Designing a nanobody against a thioredoxin family protein

The target, a thioredoxin family protein: MDIKILGTGCCNCLRLEVLVLEVLDELRVRGATVEKVADERTMSYFLVGDSPPGLVINGELVSAGRVPSKSEISRWITKVMGEIEHE

The starting nanobody: QVQLVESGGGLVQAGGSLRLSCAASGYTSSIAVIGWFRQAPGKEREGVAAMNRSGTITLYADSVKGRFTISRDKGKNTVYLQMDSLKPEDTATYYCAAFSRRSDYNFSVQWGQGTQVTVSS

Co-folded model of the target and the binder:
Amino acid sequence: MDIKILGTGCCNCLRLEVLVLEVLDELRVRGATVEKVADERTMSYFLVGDSPPGLVINGELVSAGRVPSKSEISRWITKVMGEIEHE
Amino acid sequence: QVQLVESGGGLVQAGGSLRLSCAASGYTSSIAVIGWFRQAPGKEREGVAAMNRSGTITLYADSVKGRFTISRDKGKNTVYLQMDSLKPEDTATYYCAAFSRRSDYNFSVQWGQGTQVTVSS
Repeated sequence: MDIKILGTGCCNCLRLEVLVLEVLDELRVRGATVEKVADERTMSYFLVGDSPPGLVINGELVSAGRVPSKSEISRWITKVMGEIEHE
Repeated sequence: QVQLVESGGGLVQAGGSLRLSCAASGYTSSIAVIGWFRQAPGKEREGVAAMNRSGTITLYADSVKGRFTISRDKGKNTVYLQMDSLKPEDTATYYCAAFSRRSDYNFSVQWGQGTQVTVSS
């Protein structure tokens, strides 16, 4: 599982980082990679340059321009965990 | 209710190494995430590295990947930042921060007092 947090280090970007780390711990996720990305080209590629933070899970942008709820993040991560276990 | 004390800062030449320590005390069971931040004069504070409670997931700023490693002692409330291949641009005051769930909406943040790291060219 690959998770990218797209942002410039703003307060909302930090809040998203903490939420992701907390959810991964609560779901007992192992083998996830979490990466902070502030590179302008990557942010423009995902169309997040105007609206940080962005959340990318396994290459898919699931949220931009807001901090998702803990429930939303938990749901997205749980869905990916189910797909990995079946493959 | 959580107290954080940083140590290990100092003056080091470029290419050198330092290991920062962050000793946590108080209600440490409430900590969800702990991490390292830094602030250079005239710049905004930036996140450097963070670790979840179990220590299974770490996160790094792109500028320090491959050079810095966050870790913790088992059975102790001490978190470390191993800083290798130091560059002059790593010069900053380094802060430890603990994030505890305050409510359904918020984390509370506790900061240490900071430790100075100076990397000479």

The site comprises a helix face running from target L14 to D25, the following loop, and a strand from target T33 to V37. At the start, CDR1 and CDR3 lie on the helix, while CDR2 reaches from helix to strand. Numbering is sequential along each chain, and residues belong to the nanobody unless marked as the target's.

Structures and outcomes alike are computed: each verdict rests on a predicted interface, not an assay. Each trial is compared with the template, the best design so far.

1. The swaps V33->M/S54->R/T56->I/I57->S strengthen the modelled interaction and become the template. In CDR1, M33 keeps valine's contacts with target V18 and L21 and also reaches E17. In CDR2, S54 hydrogen-bonds to target D25, whereas R54 also forms a salt bridge with it, despite the nearby positive charge of target R28. T56 only grazes target V29, but I56 lies along target R28, V29 and R30 and makes a backbone hydrogen bond to G31. S57 gives up isoleucine's contacts with target L21 and V34 and hydrogen-bonds to the backbone of target V29. CDR2 seems to fit the loop better, though no single swap can be credited.

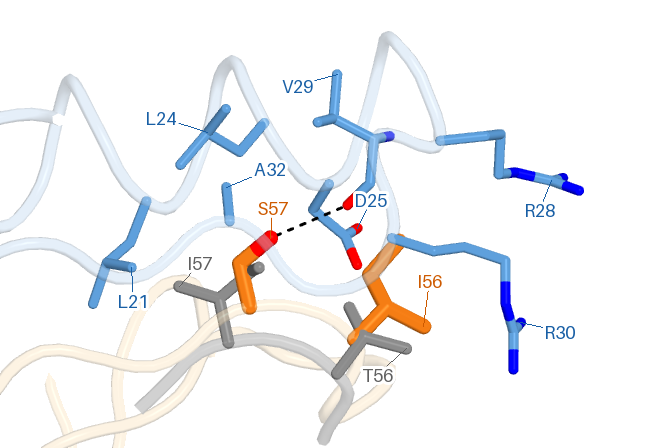
I57->S and T56->I near target L24, V29 and A32, with old side chains gray, new ones orange and target residues blue. Here and below, any dashes link polar atoms that lie close in one sampled model; the text follows the consensus of the predictions, so the two can differ.

2. With I56->V/S57->I/T58->W/F99->M, predicted affinity falls sharply, and the template stays. The CDR2 swaps disturb the segment that follows the target's loop and strand, while the CDR3 swap removes a ring from target L14 and V18. The variant cannot be placed reliably, and the blame cannot be divided among its swaps.

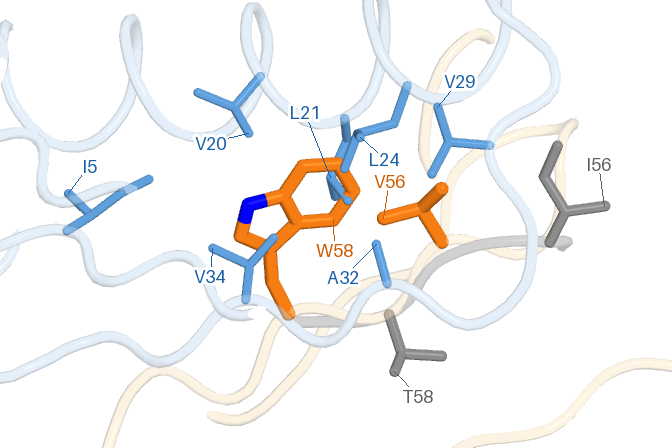
T58->W and I56->V laid onto the template's pose, near target L21, V29, A32 and V34.

3. A32->V, in CDR1, leaves predicted affinity about level and is not kept. Alanine and valine both rest against target E22. Elsewhere, F107 trades target L19 and E22 for R15. There appears to be room for a slightly larger nonpolar side chain, without a net gain here.

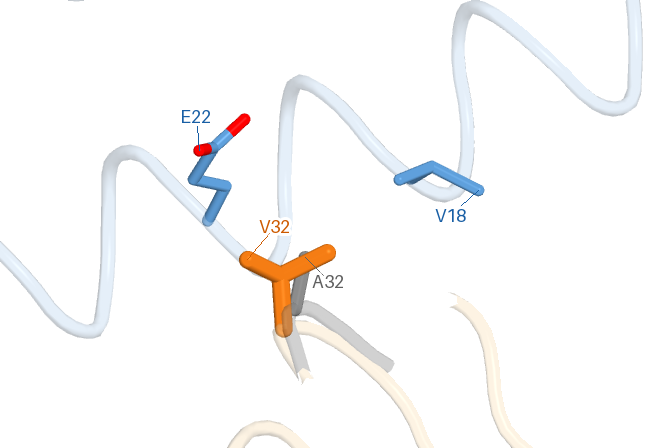
A32->V beside target V18 and E22.

4. M33->F underperforms badly in silico and is dropped. The template's methionine lies across target E17, V18 and L21, while the variant has no dependable placement. Since valine and methionine are both accommodated, a broad, rigid ring is probably too bulky against this part of the helix.

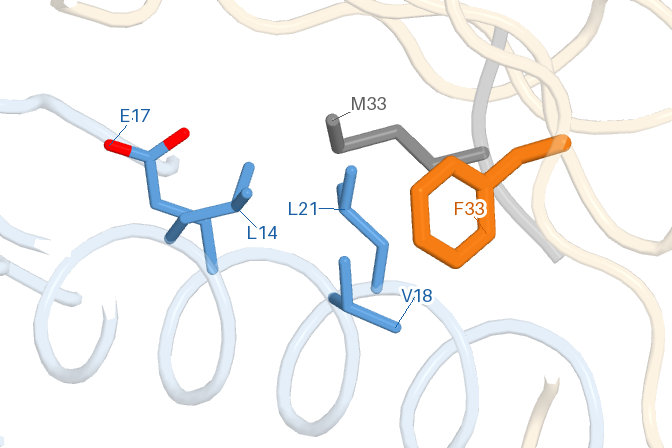
M33->F beside target L14, E17, V18 and L21.

5. After R54->E, the modelled interaction gets much weaker, so arginine stays. The swap removes the positive partner of target D25 and offers another carboxylate instead. Charge repulsion is a likely cause, although the new complex is too uncertain to show it.

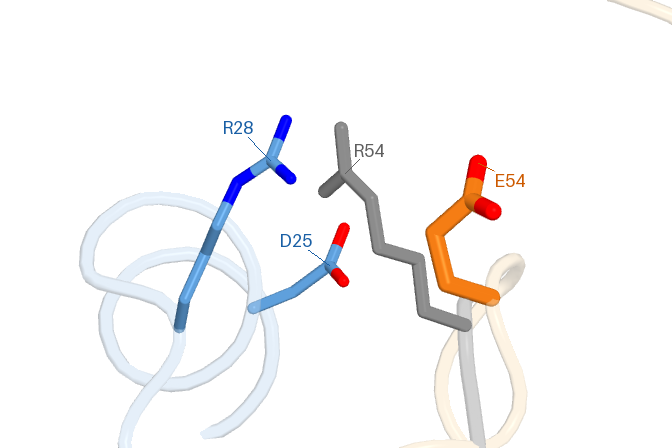
R54->E beside target D25 and R28.

6. F99->G causes a large fall in predicted affinity and is discarded. F99 covers target L14 and V18, a hydrophobic patch on the helix. Glycine has no side chain to bury that patch and may also loosen CDR3. Either effect could explain why no clear binding mode emerges.

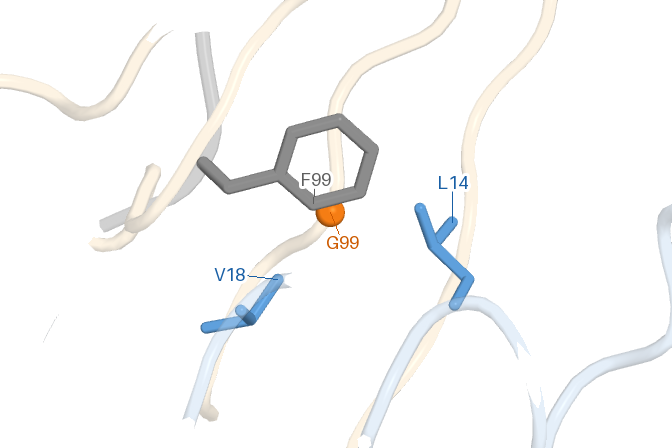
F99->G beside target L14 and V18.

7. The CDR1 swap I34->M greatly weakens the modelled interaction, leaving the template unchanged. I34 has no consistent contact with the target, and the variant's placement is uncertain, so contacts do not explain the loss. This position usually points into the nanobody's core, where a change could shift its neighbour M33.

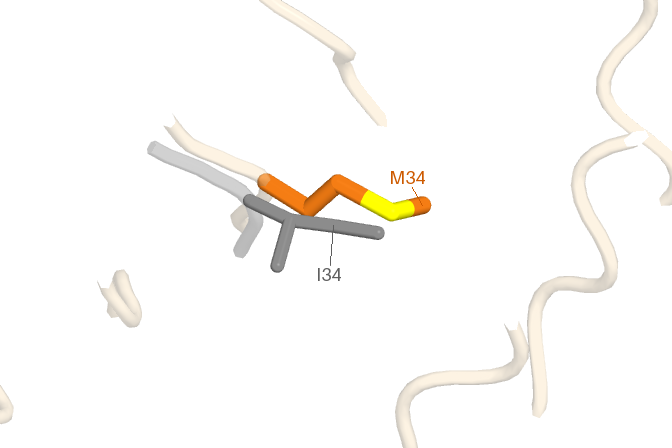
I34->M, with no target residue close enough to be drawn.

8. A32->S underperforms the template by a wide margin in silico and is set aside. Serine keeps alanine's contact with target E22 and even adds a hydrogen bond to it. Meanwhile, I56 loses target R30, and F107 loses target L19 and E22. Those F107 losses also occur in trial 3 without a net penalty, so they are a doubtful explanation. Perhaps stripping water from the hydroxyl costs more than the new bond repays.

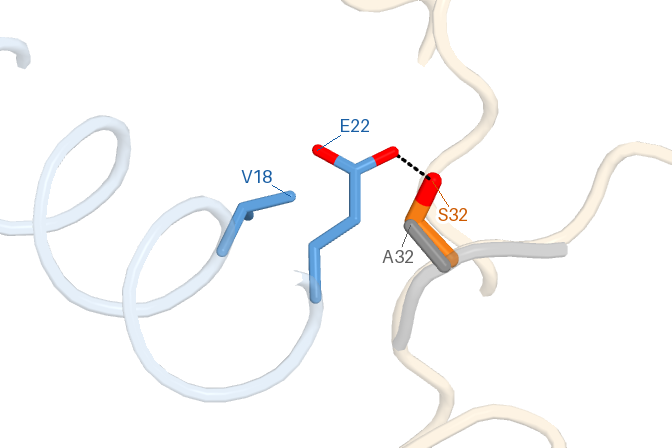
A32->S beside target V18 and E22.

9. Predicted affinity drops steeply with N52->G/R54->M/F99->L/Y105->F, and none is kept. In the template, N52 hydrogen-bonds to the backbone of target L21, R54 pairs with target D25, F99 covers the hydrophobic patch, and Y105 just brushes target R15. The swaps remove an amide, a charge, a ring and a hydroxyl together. With no trustworthy structure for the variant, their separate effects are unknown.

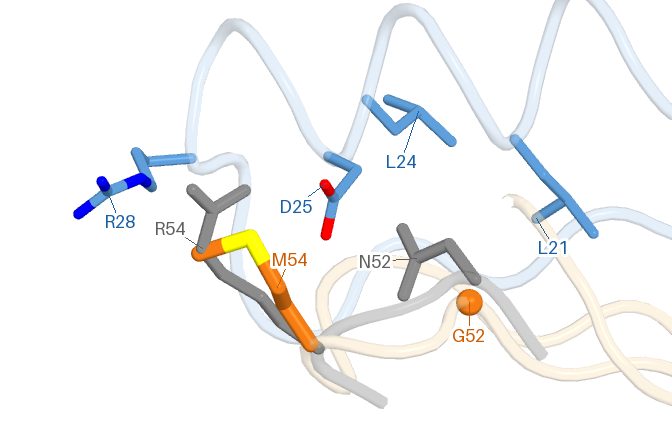
R54->M and N52->G laid onto the template's pose, near target L21, L24, D25 and R28.

10. The CDR2 swap T58->F makes the modelled interaction much stronger and gives the new template. Both residues form backbone hydrogen bonds with target A32 and V34, so the direct contacts do not explain the gain. Elsewhere, the R53 backbone gains a hydrogen bond to target D25, S57 gains one to the backbone of target A32, and Y105 meets target V67, while F107 loses target E22. Phenylalanine may act indirectly, settling CDR2 into a better shape.

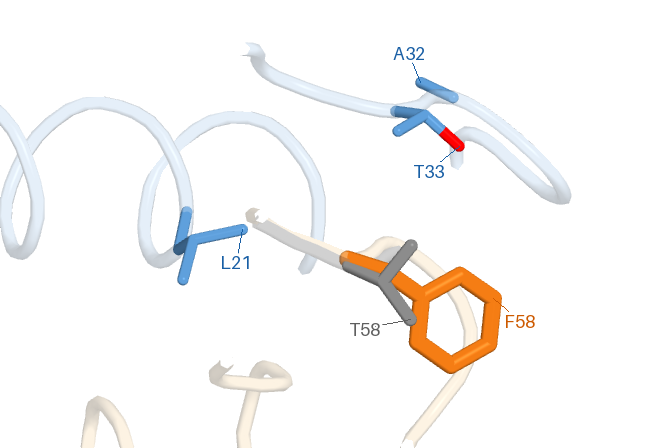
T58->F beside target L21, A32 and T33.

11. The combination I56->L/S57->L/F99->L/N106->S underperforms heavily in silico, so the template stands. Leucine cannot supply the hydroxyl with which S57 bonds to the backbone of target V29 and A32. The other swaps reshape side chains on the target's loop and helix and shorten N106, which hydrogen-bonds to target R15. Any of these could matter, and the variant yields no reliable contacts to inspect.

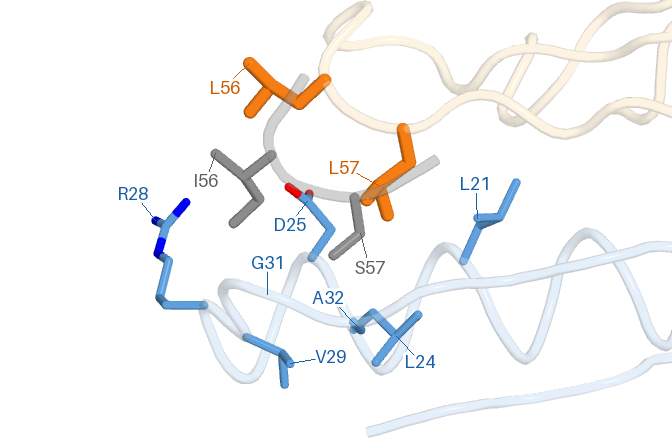
S57->L and I56->L near target L24, R28, V29 and A32.

12. With R54->Y, predicted affinity falls far below the template's, and arginine again stays. Tyrosine can donate a hydrogen bond but cannot form the salt bridge to target D25, and no convincing complex results. Since the small, neutral serine is accommodated in the starting design, the ring's bulk may matter as well as the lost charge.

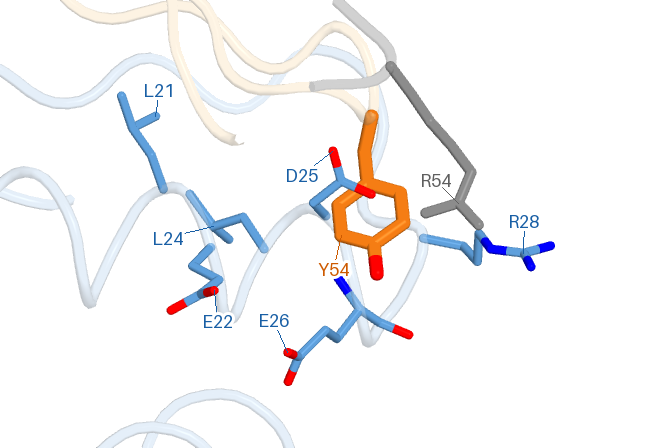
R54->Y laid onto the template's pose, near target E22, D25, E26 and R28.

13. M51->G weakens the modelled interaction severely and is rejected. M51 only skims target L21, too little contact to account for the result, and the variant's position is unresolved. Methionine plausibly supports CDR2 from within, whereas glycine would leave a cavity and a more flexible backbone.

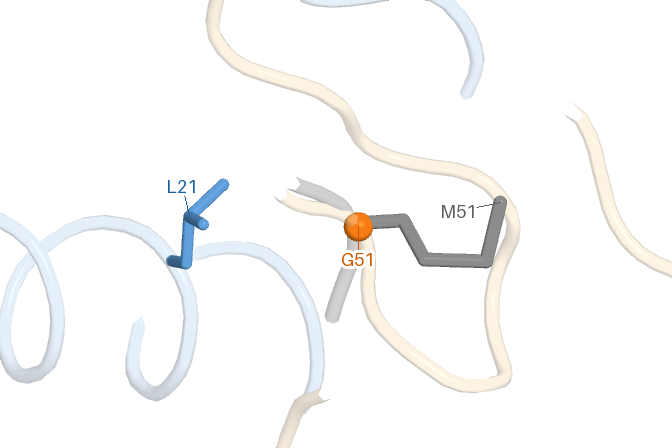
M51->G laid onto the template's pose, near target L21.

14. A32->V, now tried alongside F58, outperforms the template in silico and is carried forward. Valine touches target E22, as alanine does. F37 loses target L14, R53 loses its backbone bond to target D25, and R101 is no longer near the like-charged target K70. That last change also occurs in trial 3, so the contacts offer no clear explanation. A swap that is neutral in one background can evidently help in another.

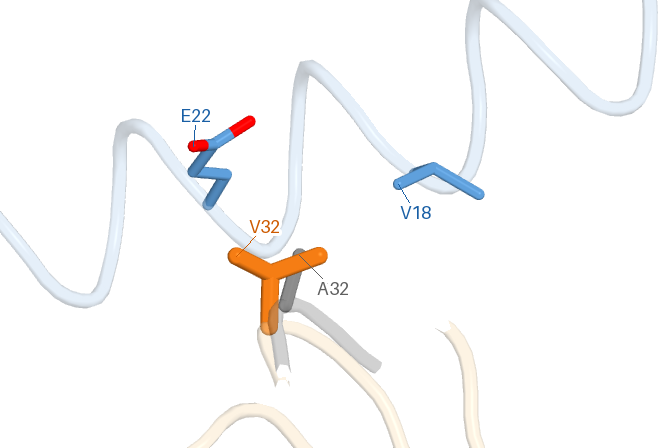
A32->V beside target V18 and E22.

15. F99->W sends predicted affinity sharply down and is not adopted. Tryptophan is aromatic too, but its larger ring system may not fit where phenylalanine meets target L14 and V18. No credible placement is available to check this. Taken with the glycine result, the loss suggests a narrow preference for size and shape.

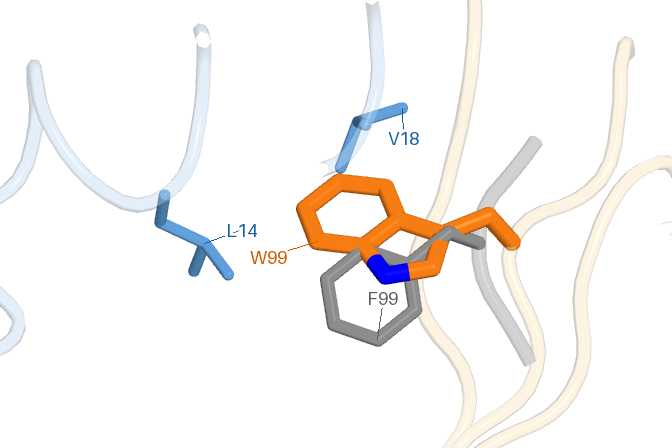
F99->W laid onto the template's pose, near target L14 and V18.

16. With S57->K, the modelled interaction gets far weaker, and serine stays. S57 sits against target L24 and A32 and hydrogen-bonds to the loop's backbone. The variant cannot be positioned with confidence, but a long, charged lysine probably suits this partly hydrophobic spot poorly and would struggle to reproduce those bonds.

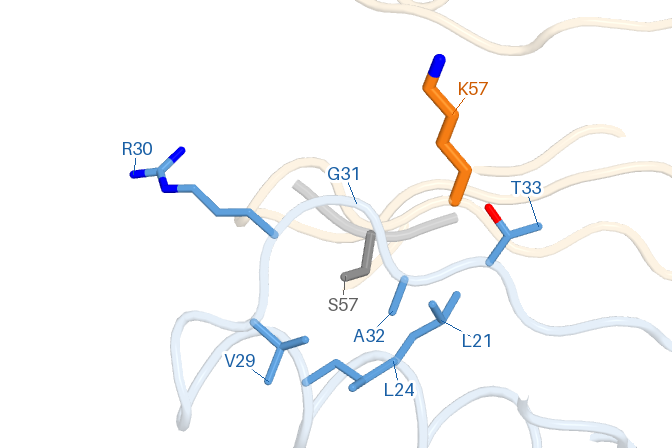
S57->K laid onto the template's pose, near target L24, V29, G31 and A32.

The best design is the template from trial 14, which far outperforms the start in silico and carries A32->V/V33->M/S54->R/T56->I/I57->S/T58->F.

Its sequence: QVQLVESGGGLVQAGGSLRLSCAASGYTSSIVMIGWFRQAPGKEREGVAAMNRRGISFLYADSVKGRFTISRDKGKNTVYLQMDSLKPEDTATYYCAAFSRRSDYNFSVQWGQGTQVTVSS

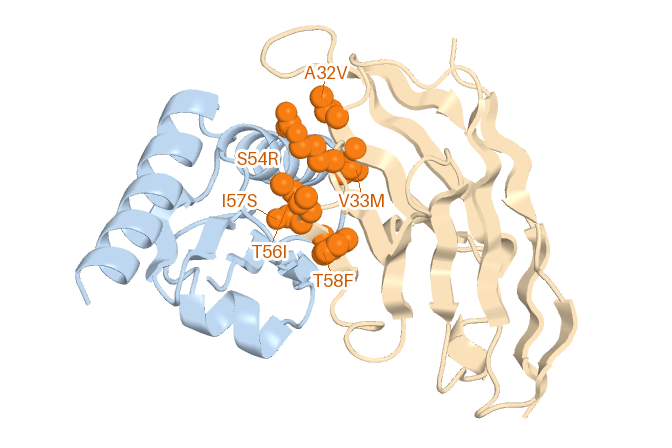
The final complex, with the target pale blue, the nanobody pale orange and side chains that differ from the start as orange spheres.

Against this target, the predictions favor a CDR2 that follows the helix end, loop and strand closely. That means N52 bonding to the backbone of target L21, a positive R54 at target D25, a hydrophobic I56 along the loop and a small hydroxyl at 57, although the last three arrive together and their individual gains are uncertain. Phenylalanine is strongly preferred to threonine at 58. The backbones of F58 and of framework residues Y60 and D62 pair with target A32, V34 and K36, while L59 bridges helix and strand and K65 forms a salt bridge with target E35.

On the helix, the predictions favor nonpolar side chains of matched size: valine at 32, methionine at 33 and phenylalanine at 99, with F107 sharing the patch at target L14 and V18. Polar contacts flank them, from R101 to target E22 and from N106 to target R15. The predictions argue against serine at 32, phenylalanine at 33, glutamate or tyrosine at 54, lysine at 57, and glycine or tryptophan at 99. They also favor leaving I34 and M51 alone, however little those residues touch the target.